# A minibinder against a bacterial CMP/dCMP-type deaminase domain-containing protein

A loop asparagine stood out among the largely hydrophobic residues of the site on this target, a bacterial CMP/dCMP-type deaminase domain-containing protein. It hydrogen-bonded to the starting design, a three-helix minibinder of 67 residues.

Target: MTRPEWTDYFLGLAKVVSQRSHDAQTQHGCVITDRNNRILGVGYNGFPRGLNDEKLPKTRPDKYPWMIHAERNALSNCVVRPDNGIAYVTGQSCNDCIMALWQEGVTKVFMSESHGTHLFDDKAKKIFDTFVTMSGIEIIYSQPNLSWLKQLCGVI

Starting binder: QDDLLRDFAQEFKRMYEYIRRAYRRGRYGRYGRYGDPYSSYGIFRYLYNMVRNDREGFAEMLRRILQ

In silico complex, binder last:
Amino acid sequence: MTRPEWTDYFLGLAKVVSQRSHDAQTQHGCVITDRNNRILGVGYNGFPRGLNDEKLPKTRPDKYPWMIHAERNALSNCVVRPDNGIAYVTGQSCNDCIMALWQEGVTKVFMSESHGTHLFDDKAKKIFDTFVTMSGIEIIYSQPNLSWLKQLCGVI
Amino acid sequence: QDDLLRDFAQEFKRMYEYIRRAYRRGRYGRYGRYGDPYSSYGIFRYLYNMVRNDREGFAEMLRRILQ
């Protein structure tokens, strides 16, 4: 197997992790690493831990008040505080999630361009841009090369 | 080609074993349990078992990602 670049690897892995989501319409994943490319935590969007999700709504819009975002779950799943960490996210992080990542010490975030900015109205966009400027958090939009996943799929 | 899948499954196993060891060292046990399906450990253990025991299901998952 050809070894992918780290960004392609972790964004691809975030997509694989997202497939664990019970959300029928929207699957998100997040991988958090240290600066030595060691995984500190991973997560996908889902219901709060321990709830019986058979009884909870699984379709839009009723599911949204119940769903915990992939970024939040990845942070909660970190084995140590992710000081100066890197997050790899399968879409556009909302303002709450980007601030939570920063609050816990994440300083760099790769976001997949496949999800775009359709979650932002003008007010939310201004808040996002202001936060990035003031905090100095580094945001990189990346279309990952997933050829390493295609190679795996082809051998099955 | 089966060797490639076996090597990839070993990556998932290596990841959850690494996370288990780091978890013990951290002592920051917000979850405390290796069997929690939402934990990093639980996620990678599930993926490892899927590659070993349900290769066609894993392939279908990859095809969805790659669309």
């Amino acid at each position: 197997m050809t070894r992918p670049e780290w960004t392609d690897y972790f964004l691809g892995l975030a997509k694989v992790v997202s497939q664990r989501s019970h959300d029928a319409q929207t699957q998100h994943g997040c991988v958090i690493t240290d600066r030595n490319n060691r995984i500190l935590g991973v997560g996908y969007n889902g219901f709060p831990r321990g709830l019986n999700d058979e009884k909870l709504p699984k379709t839009r819009p009723d599911k949204y008040p119940w769903m915990i975002h992939a970024e939040r779950n990845a942070l909660s799943n970190c084995v140590v505080r992710p000081d100066n960490g890197i997050a790899y996210v399968t879409g556009q992080s909302c303002n709450d999630c980007i601030m939570a990542l920063w609050q816990e010490g994440v300083t760099k975030v790769f976001m997949s361009e496949s999800h775009g900015t359709h979650l932002f109205d003008d007010k939310a966009k201004k808040i996002f841009d202001t936060f990035v400027t003031m905090s100095g958090i580094e945001i990189i939009y990346s279309q990952p090369n997933l050829s390493w996943l295609k190679q795996l799929c082809g051998v099955i | 080609q089966d060797d490639l899948l076996r090597d990839f499954a070993q990556e998932f196993k290596r990841m959850y074993e690494y996370i288990r060891r780091a978890y013990r060292r951290g002592r920051y046990g917000r979850y405390g349990r290796y069997g929690d399906p939402y934990s990093s450990y639980g996620i990678f253990r599930y993926l490892y078992n899927m590659v070993r025991n349900d290769r066609e299901g894993f392939a279908e998952m990859l095809r969805r990602i790659l669309q």

All structures and effects described here were computed predictions, not measurements. Each variant was made from the best design so far, called the template, and compared with it.

## The target strand and the loops beside it

The first variant changed S to L at position 40 in binder helix 2, where serine had hydrogen-bonded to the backbone of target V42 and of that asparagine, N77. Once this substitution was made, binding was expected to fall far below the template's. Leucine rested against target G41 and V42 but could form neither hydrogen bond, which probably outweighed the new packing.

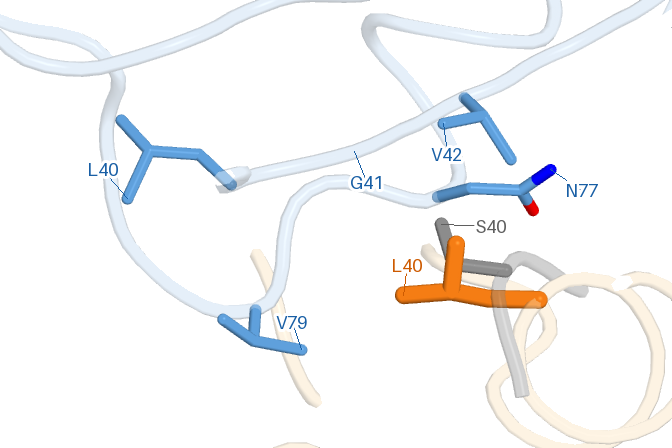
S to L at position 40 near target V42 and N77, with the old side chain gray, the new one orange and target residues blue. Throughout, dashed lines are the polar contacts of just the one model drawn; only those that persist from model to model count as bonds in the text.

In binder helix 1, I to F at position 19 replaced a residue that only grazed target V79. Predicted binding was enhanced. The larger ring lay across target I39, L40, G41 and V79, apparently covering hydrophobic surface beyond isoleucine's reach. This variant became the template.

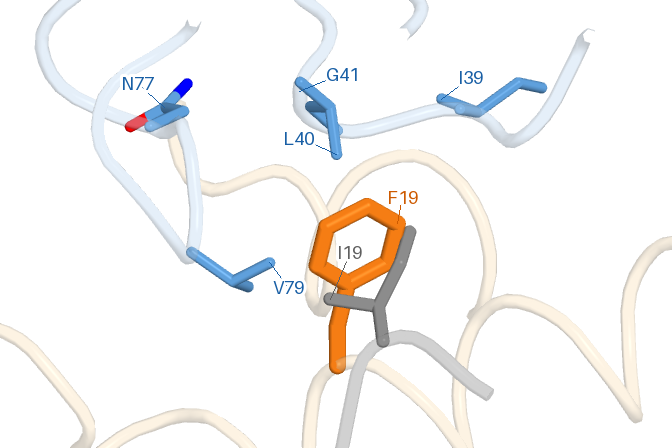
I to F at position 19, with target I39, L40, G41 and V79.

I to Y at position 43 altered a helix 2 residue seated against target V17, V42 and Y44. Modelled binding afterward was far worse than the template's. Tyrosine hydrogen-bonded to the backbone of target V16 and V17 and reached R20, but left Y44, while binder Y38 lost its contacts with target Y44, R49 and N77. The bulky ring may have displaced the adjoining binder loop.

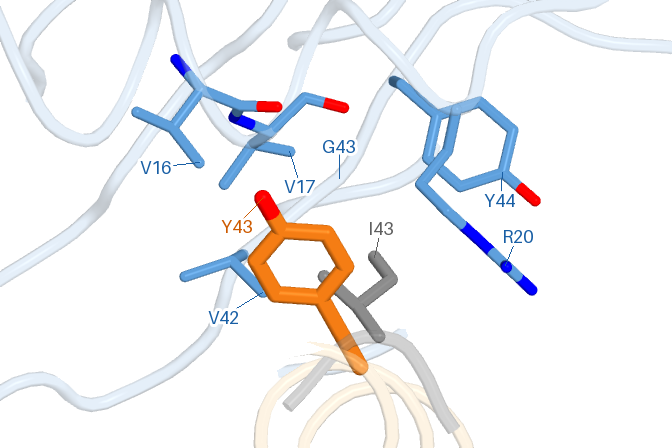
I to Y at position 43, with target V16, V17, R20, V42 and Y44.

Y to N at position 31 changed a binder loop residue with no lasting target contact. The substitution likely left predicted complex formation unaffected. Asparagine found no steady partner either, and the template was kept.

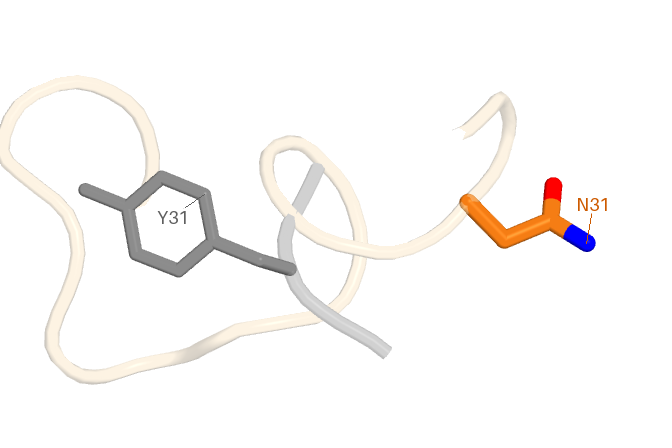
Y to N at position 31, with the old binder overlaid on the new pose and no target residue near enough to draw.

The next variant combined Q to M at position 1, Y to Q at position 31 and I to K at position 43. Binder Q1 had touched target V155, Y31 had been free, and I43 had met target V17, V42 and Y44. Incorporating these was predicted to reduce affinity sharply. Contacts at positions 1 and 31 were unchanged, and lysine kept isoleucine's partners while adding target G43. A charge among hydrophobic residues was the likeliest cost, although it was not tested alone.

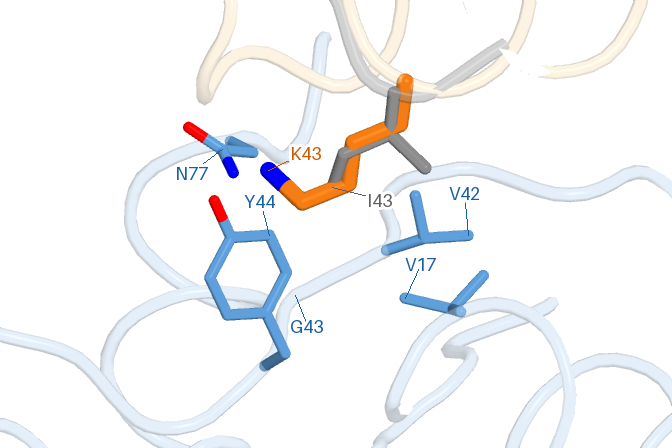
I to K at position 43, with target V17, V42, G43 and Y44.

R to G at position 30 and Y to N at position 31 accompanied S to N at position 40. Of the old residues, only the serine had held steady contacts, with the target backbone. In the prediction, the changes seemed to do little. Binder G30 brushed target S76 and N77, and binder N31 met target R49. Binder N40 preserved the hydrogen bonds to target V42 and N77, suggesting that an amide could stand in for the hydroxyl.

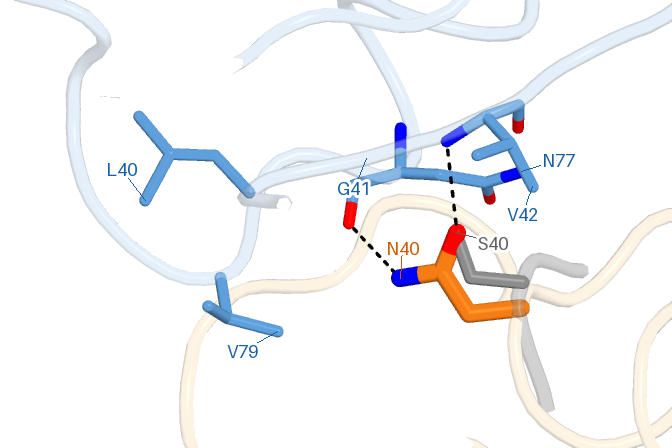
S to N at position 40, with target G41, V42 and N77.

## The target helices and the neighboring loops

Another variant carried L to F at position 5, F to Y at position 44 and R to K at position 64. On the target, the leucine had touched I156, the phenylalanine L13 and V42, and the arginine had hydrogen-bonded to Q19. With these substitutions in place, binding was expected to decrease relative to the template. Binder F5 spread over target L152, V155 and I156, but the tyrosine lost target L13 and the lysine lost target Q19. Either loss could have contributed, as could shifts in the packing of helix 3.

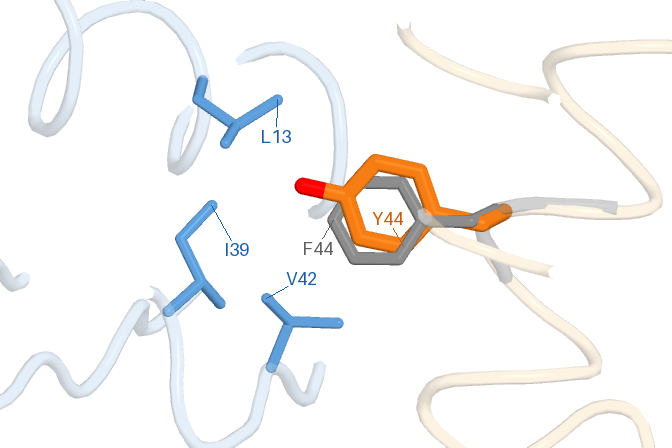
F to Y at position 44, with target L13, I39 and V42.

Y to R at position 38 was paired with S to N at position 40. Binder Y38 had lain against target Y44, G46 and R49 and hydrogen-bonded to F47 and N77, while binder S40 had bridged target V42 and N77. Computed binding was preserved. Arginine retained the target R49 contact and the main-chain bond to N77, and asparagine reproduced serine's bonds, which perhaps made the ring dispensable.

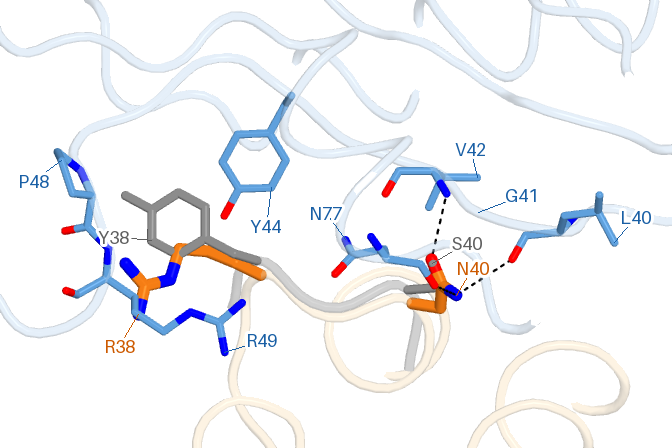
Y to R at position 38 and S to N at position 40, with target V42, Y44, R49 and N77.

Y to S at position 46, L to V at position 47 and L to D at position 62 replaced residues touching, respectively, target R20, V16, and the pair L152 and C153. Predicted binding was then far worse than the template's. No reliable placement of the binder emerged, so new contacts could not be read. Smaller side chains and a carboxylate facing hydrophobic surface were both plausible causes.

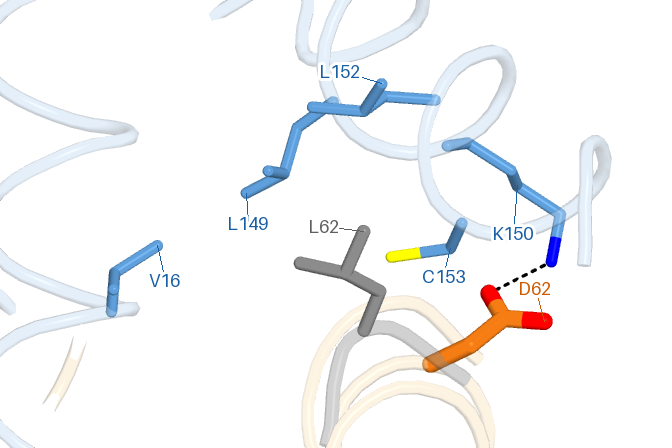
L to D at position 62, with target V16, L149, L152 and C153.

In binder helix 3, I to E at position 65 changed a residue lying against target K15, V16 and Q19. This was predicted to disfavor complex formation strongly. Glutamate formed a salt bridge with target K15 but lost V16, and binder F58, L62 and R64 each lost a contact. The ion pair apparently could not repay the loosened packing along the helix.

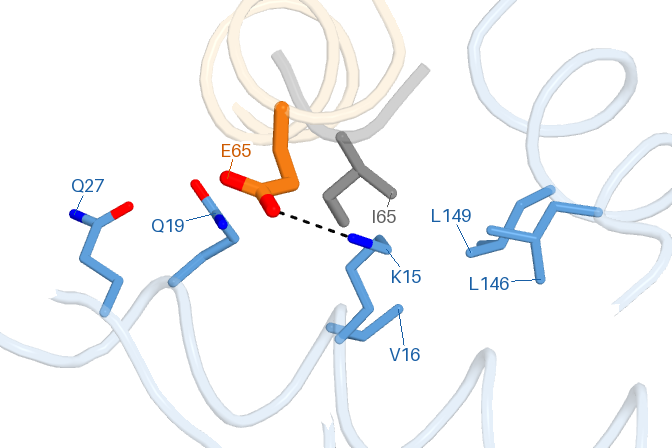
I to E at position 65, with target K15, V16 and Q19.

S to W at position 40 came with L to F at position 62 and R to V at position 63. The serine had bonded to target V42 and N77, the leucine had met target L152 and C153, and the arginine had skimmed C153. Incorporating the set was expected to reduce affinity greatly. The modelled complex was too uncertain to assign contacts. Tryptophan probably fitted poorly in serine's place, but its effect could not be separated from the others.

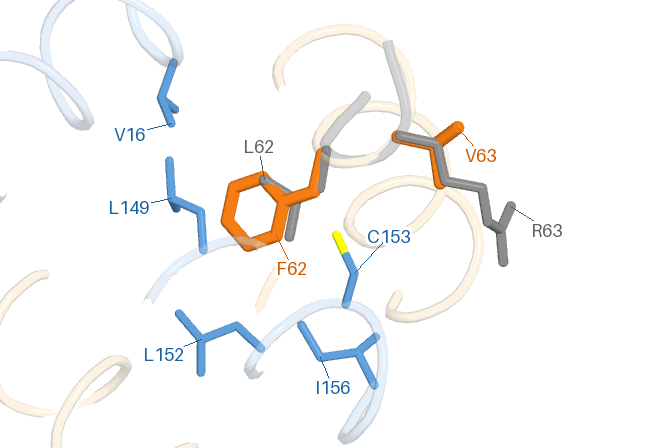
L to F at position 62 and R to V at position 63, with target L149, L152, C153 and I156.

## The binder loop and the target's C-terminal end

P to H at position 37 changed a loop residue whose backbone hydrogen-bonded to target Y44. The change seemed to do nothing to predicted binding. Histidine kept the bond, as was reasonable for a main-chain interaction.

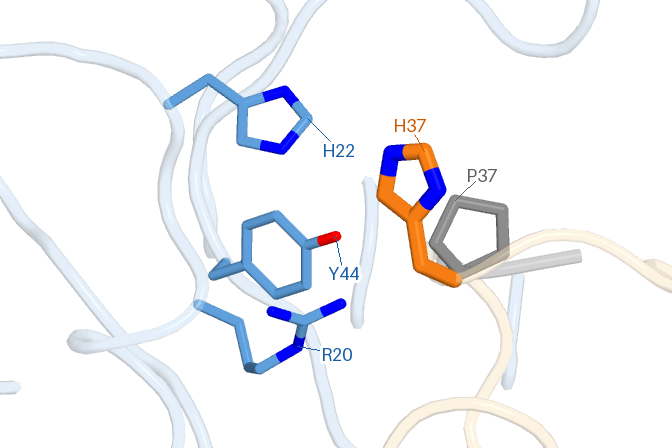
P to H at position 37, with target R20, H22 and Y44.

P to V at position 37 replaced the same proline, bonded to target Y44. Once valine was in place, binding was expected to stay level with the template. It only brushed target R20 and Y44, and the hydrogen bond was gone, suggesting that this bond contributed little.

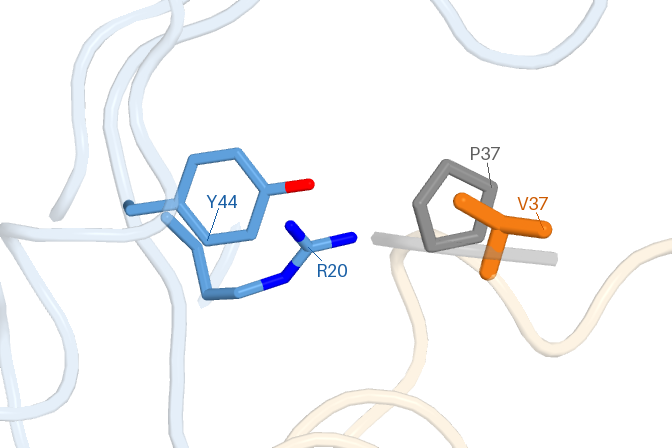
P to V at position 37, with target R20 and Y44.

Q to N at position 1, F to L at position 12 and G to P at position 29 were made together. The glutamine had touched target V155, the phenylalanine had grazed target L13, and the glycine had lacked a partner. Predicted binding was enhanced, and this variant became the template. None of the new residues held a steady target contact, so contacts did not explain the gain. Proline may have stiffened the loop, but no substitution was isolated.

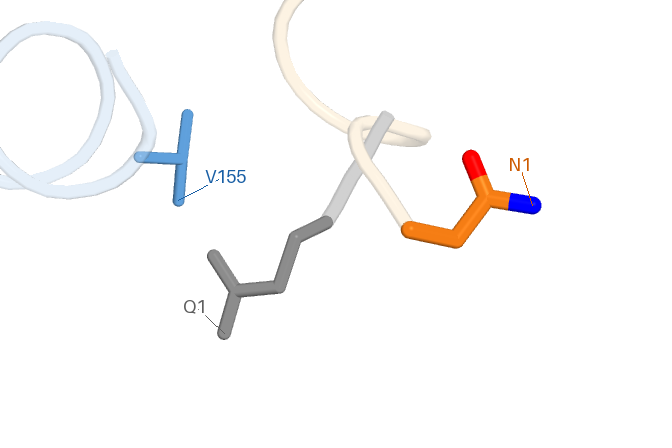
Q to N at position 1, with target V155.

The next variant joined Y to R at position 18, F to I at position 19 and A to I at position 59. The tyrosine had touched target V79, the phenylalanine target I39 through G41 and V79, and the alanine target I156. Modelled binding was on par with the template's. Binder R18 approached the like-charged target R38, binder I19 kept only target V79, and binder I59 met target C153. New contacts, including those of helix 1 with target Y9 and L152, may have offset the loss of the F19 ring. The template was retained.

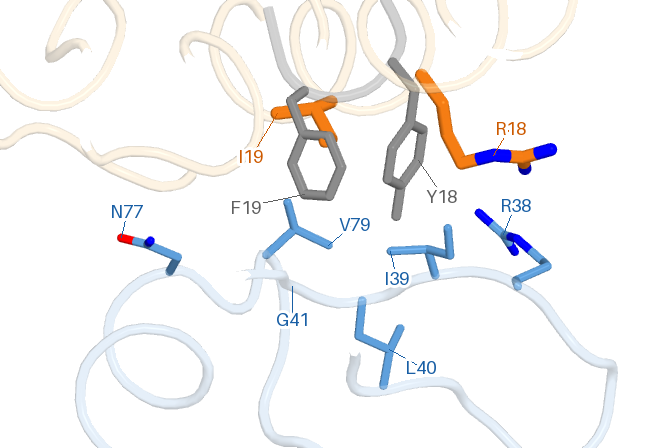
F to I at position 19 and Y to R at position 18, with target R38, I39, G41 and V79.

R to L at position 55 replaced a helix 3 residue that scarcely reached target I156. It likely left computed complex formation unaffected. Leucine settled against I156, but that terminal target residue may have been too exposed to reward more packing.

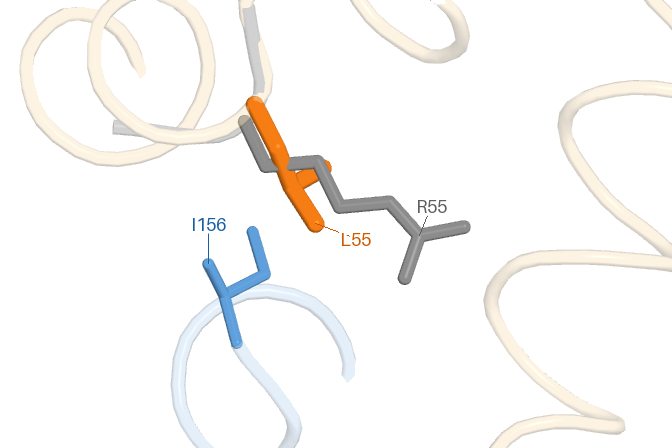
R to L at position 55, with target I156.

Y to R at position 38 was also made alone, where tyrosine had leaned on target Y44 and bonded through its backbone to target N77. Incorporating it was not predicted to alter affinity appreciably. Arginine kept the N77 bond, hydrogen-bonded to the backbone of target F47 and formed a salt bridge with target D53, while binder P37 lost its bond to target Y44. The polar gains seemed only to balance the lost contacts, and the template stood.

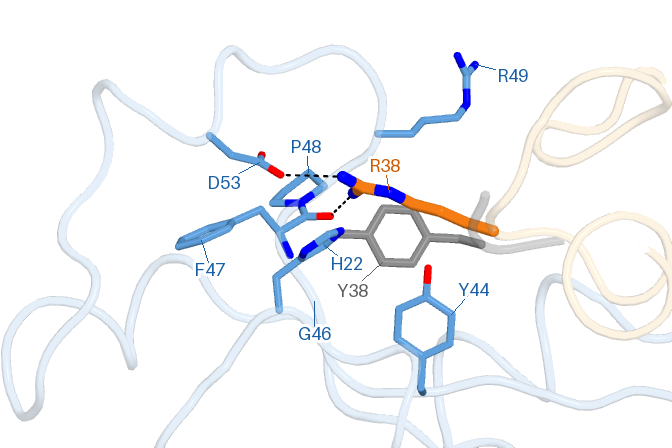
Y to R at position 38, with target Y44, F47, R49 and D53.

## The interface as a whole

The best design carried I to F at position 19, Q to N at position 1, F to L at position 12 and G to P at position 29. Its predicted binding was far better than the starting design's, and its interface was modelled with confidence.

Final binder: NDDLLRDFAQELKRMYEYFRRAYRRGRYPRYGRYGDPYSSYGIFRYLYNMVRNDREGFAEMLRRILQ

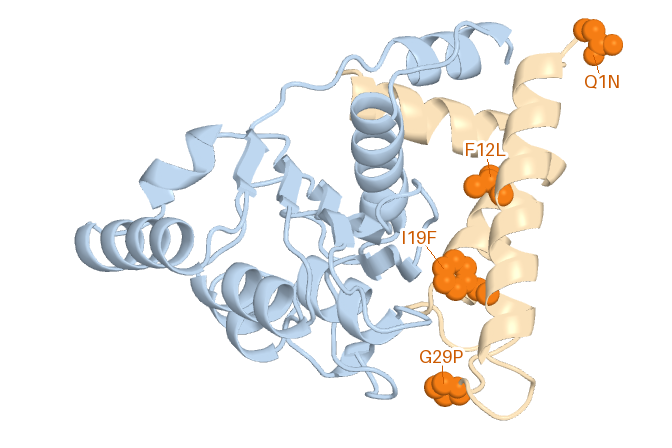
The final complex, with the target pale blue, the binder pale orange and side chains that differ from the start as orange spheres.

The predictions favored a compact hydrogen-bonding side chain at binder position 40, serine or asparagine, facing the backbone of target V42 and N77. Around it they favored hydrophobic packing, with phenylalanine at position 19 across target I39 through G41 and V79, and isoleucine at position 43 against target V17, V42 and Y44. On helix 3, they preferred isoleucine to glutamate at position 65, beside target V16. Binder F44, Y46, L47, L62 and R64 also appeared worth keeping, although they were changed only in combinations.

Binder positions 31, 37, 38 and 55 tolerated the substitutions tried, and extra contacts there brought no predicted gain. The predictions argued against large side chains at position 40, a bulky ring or probably a charge at position 43, and trading hydrophobic packing on helix 3 for a salt bridge.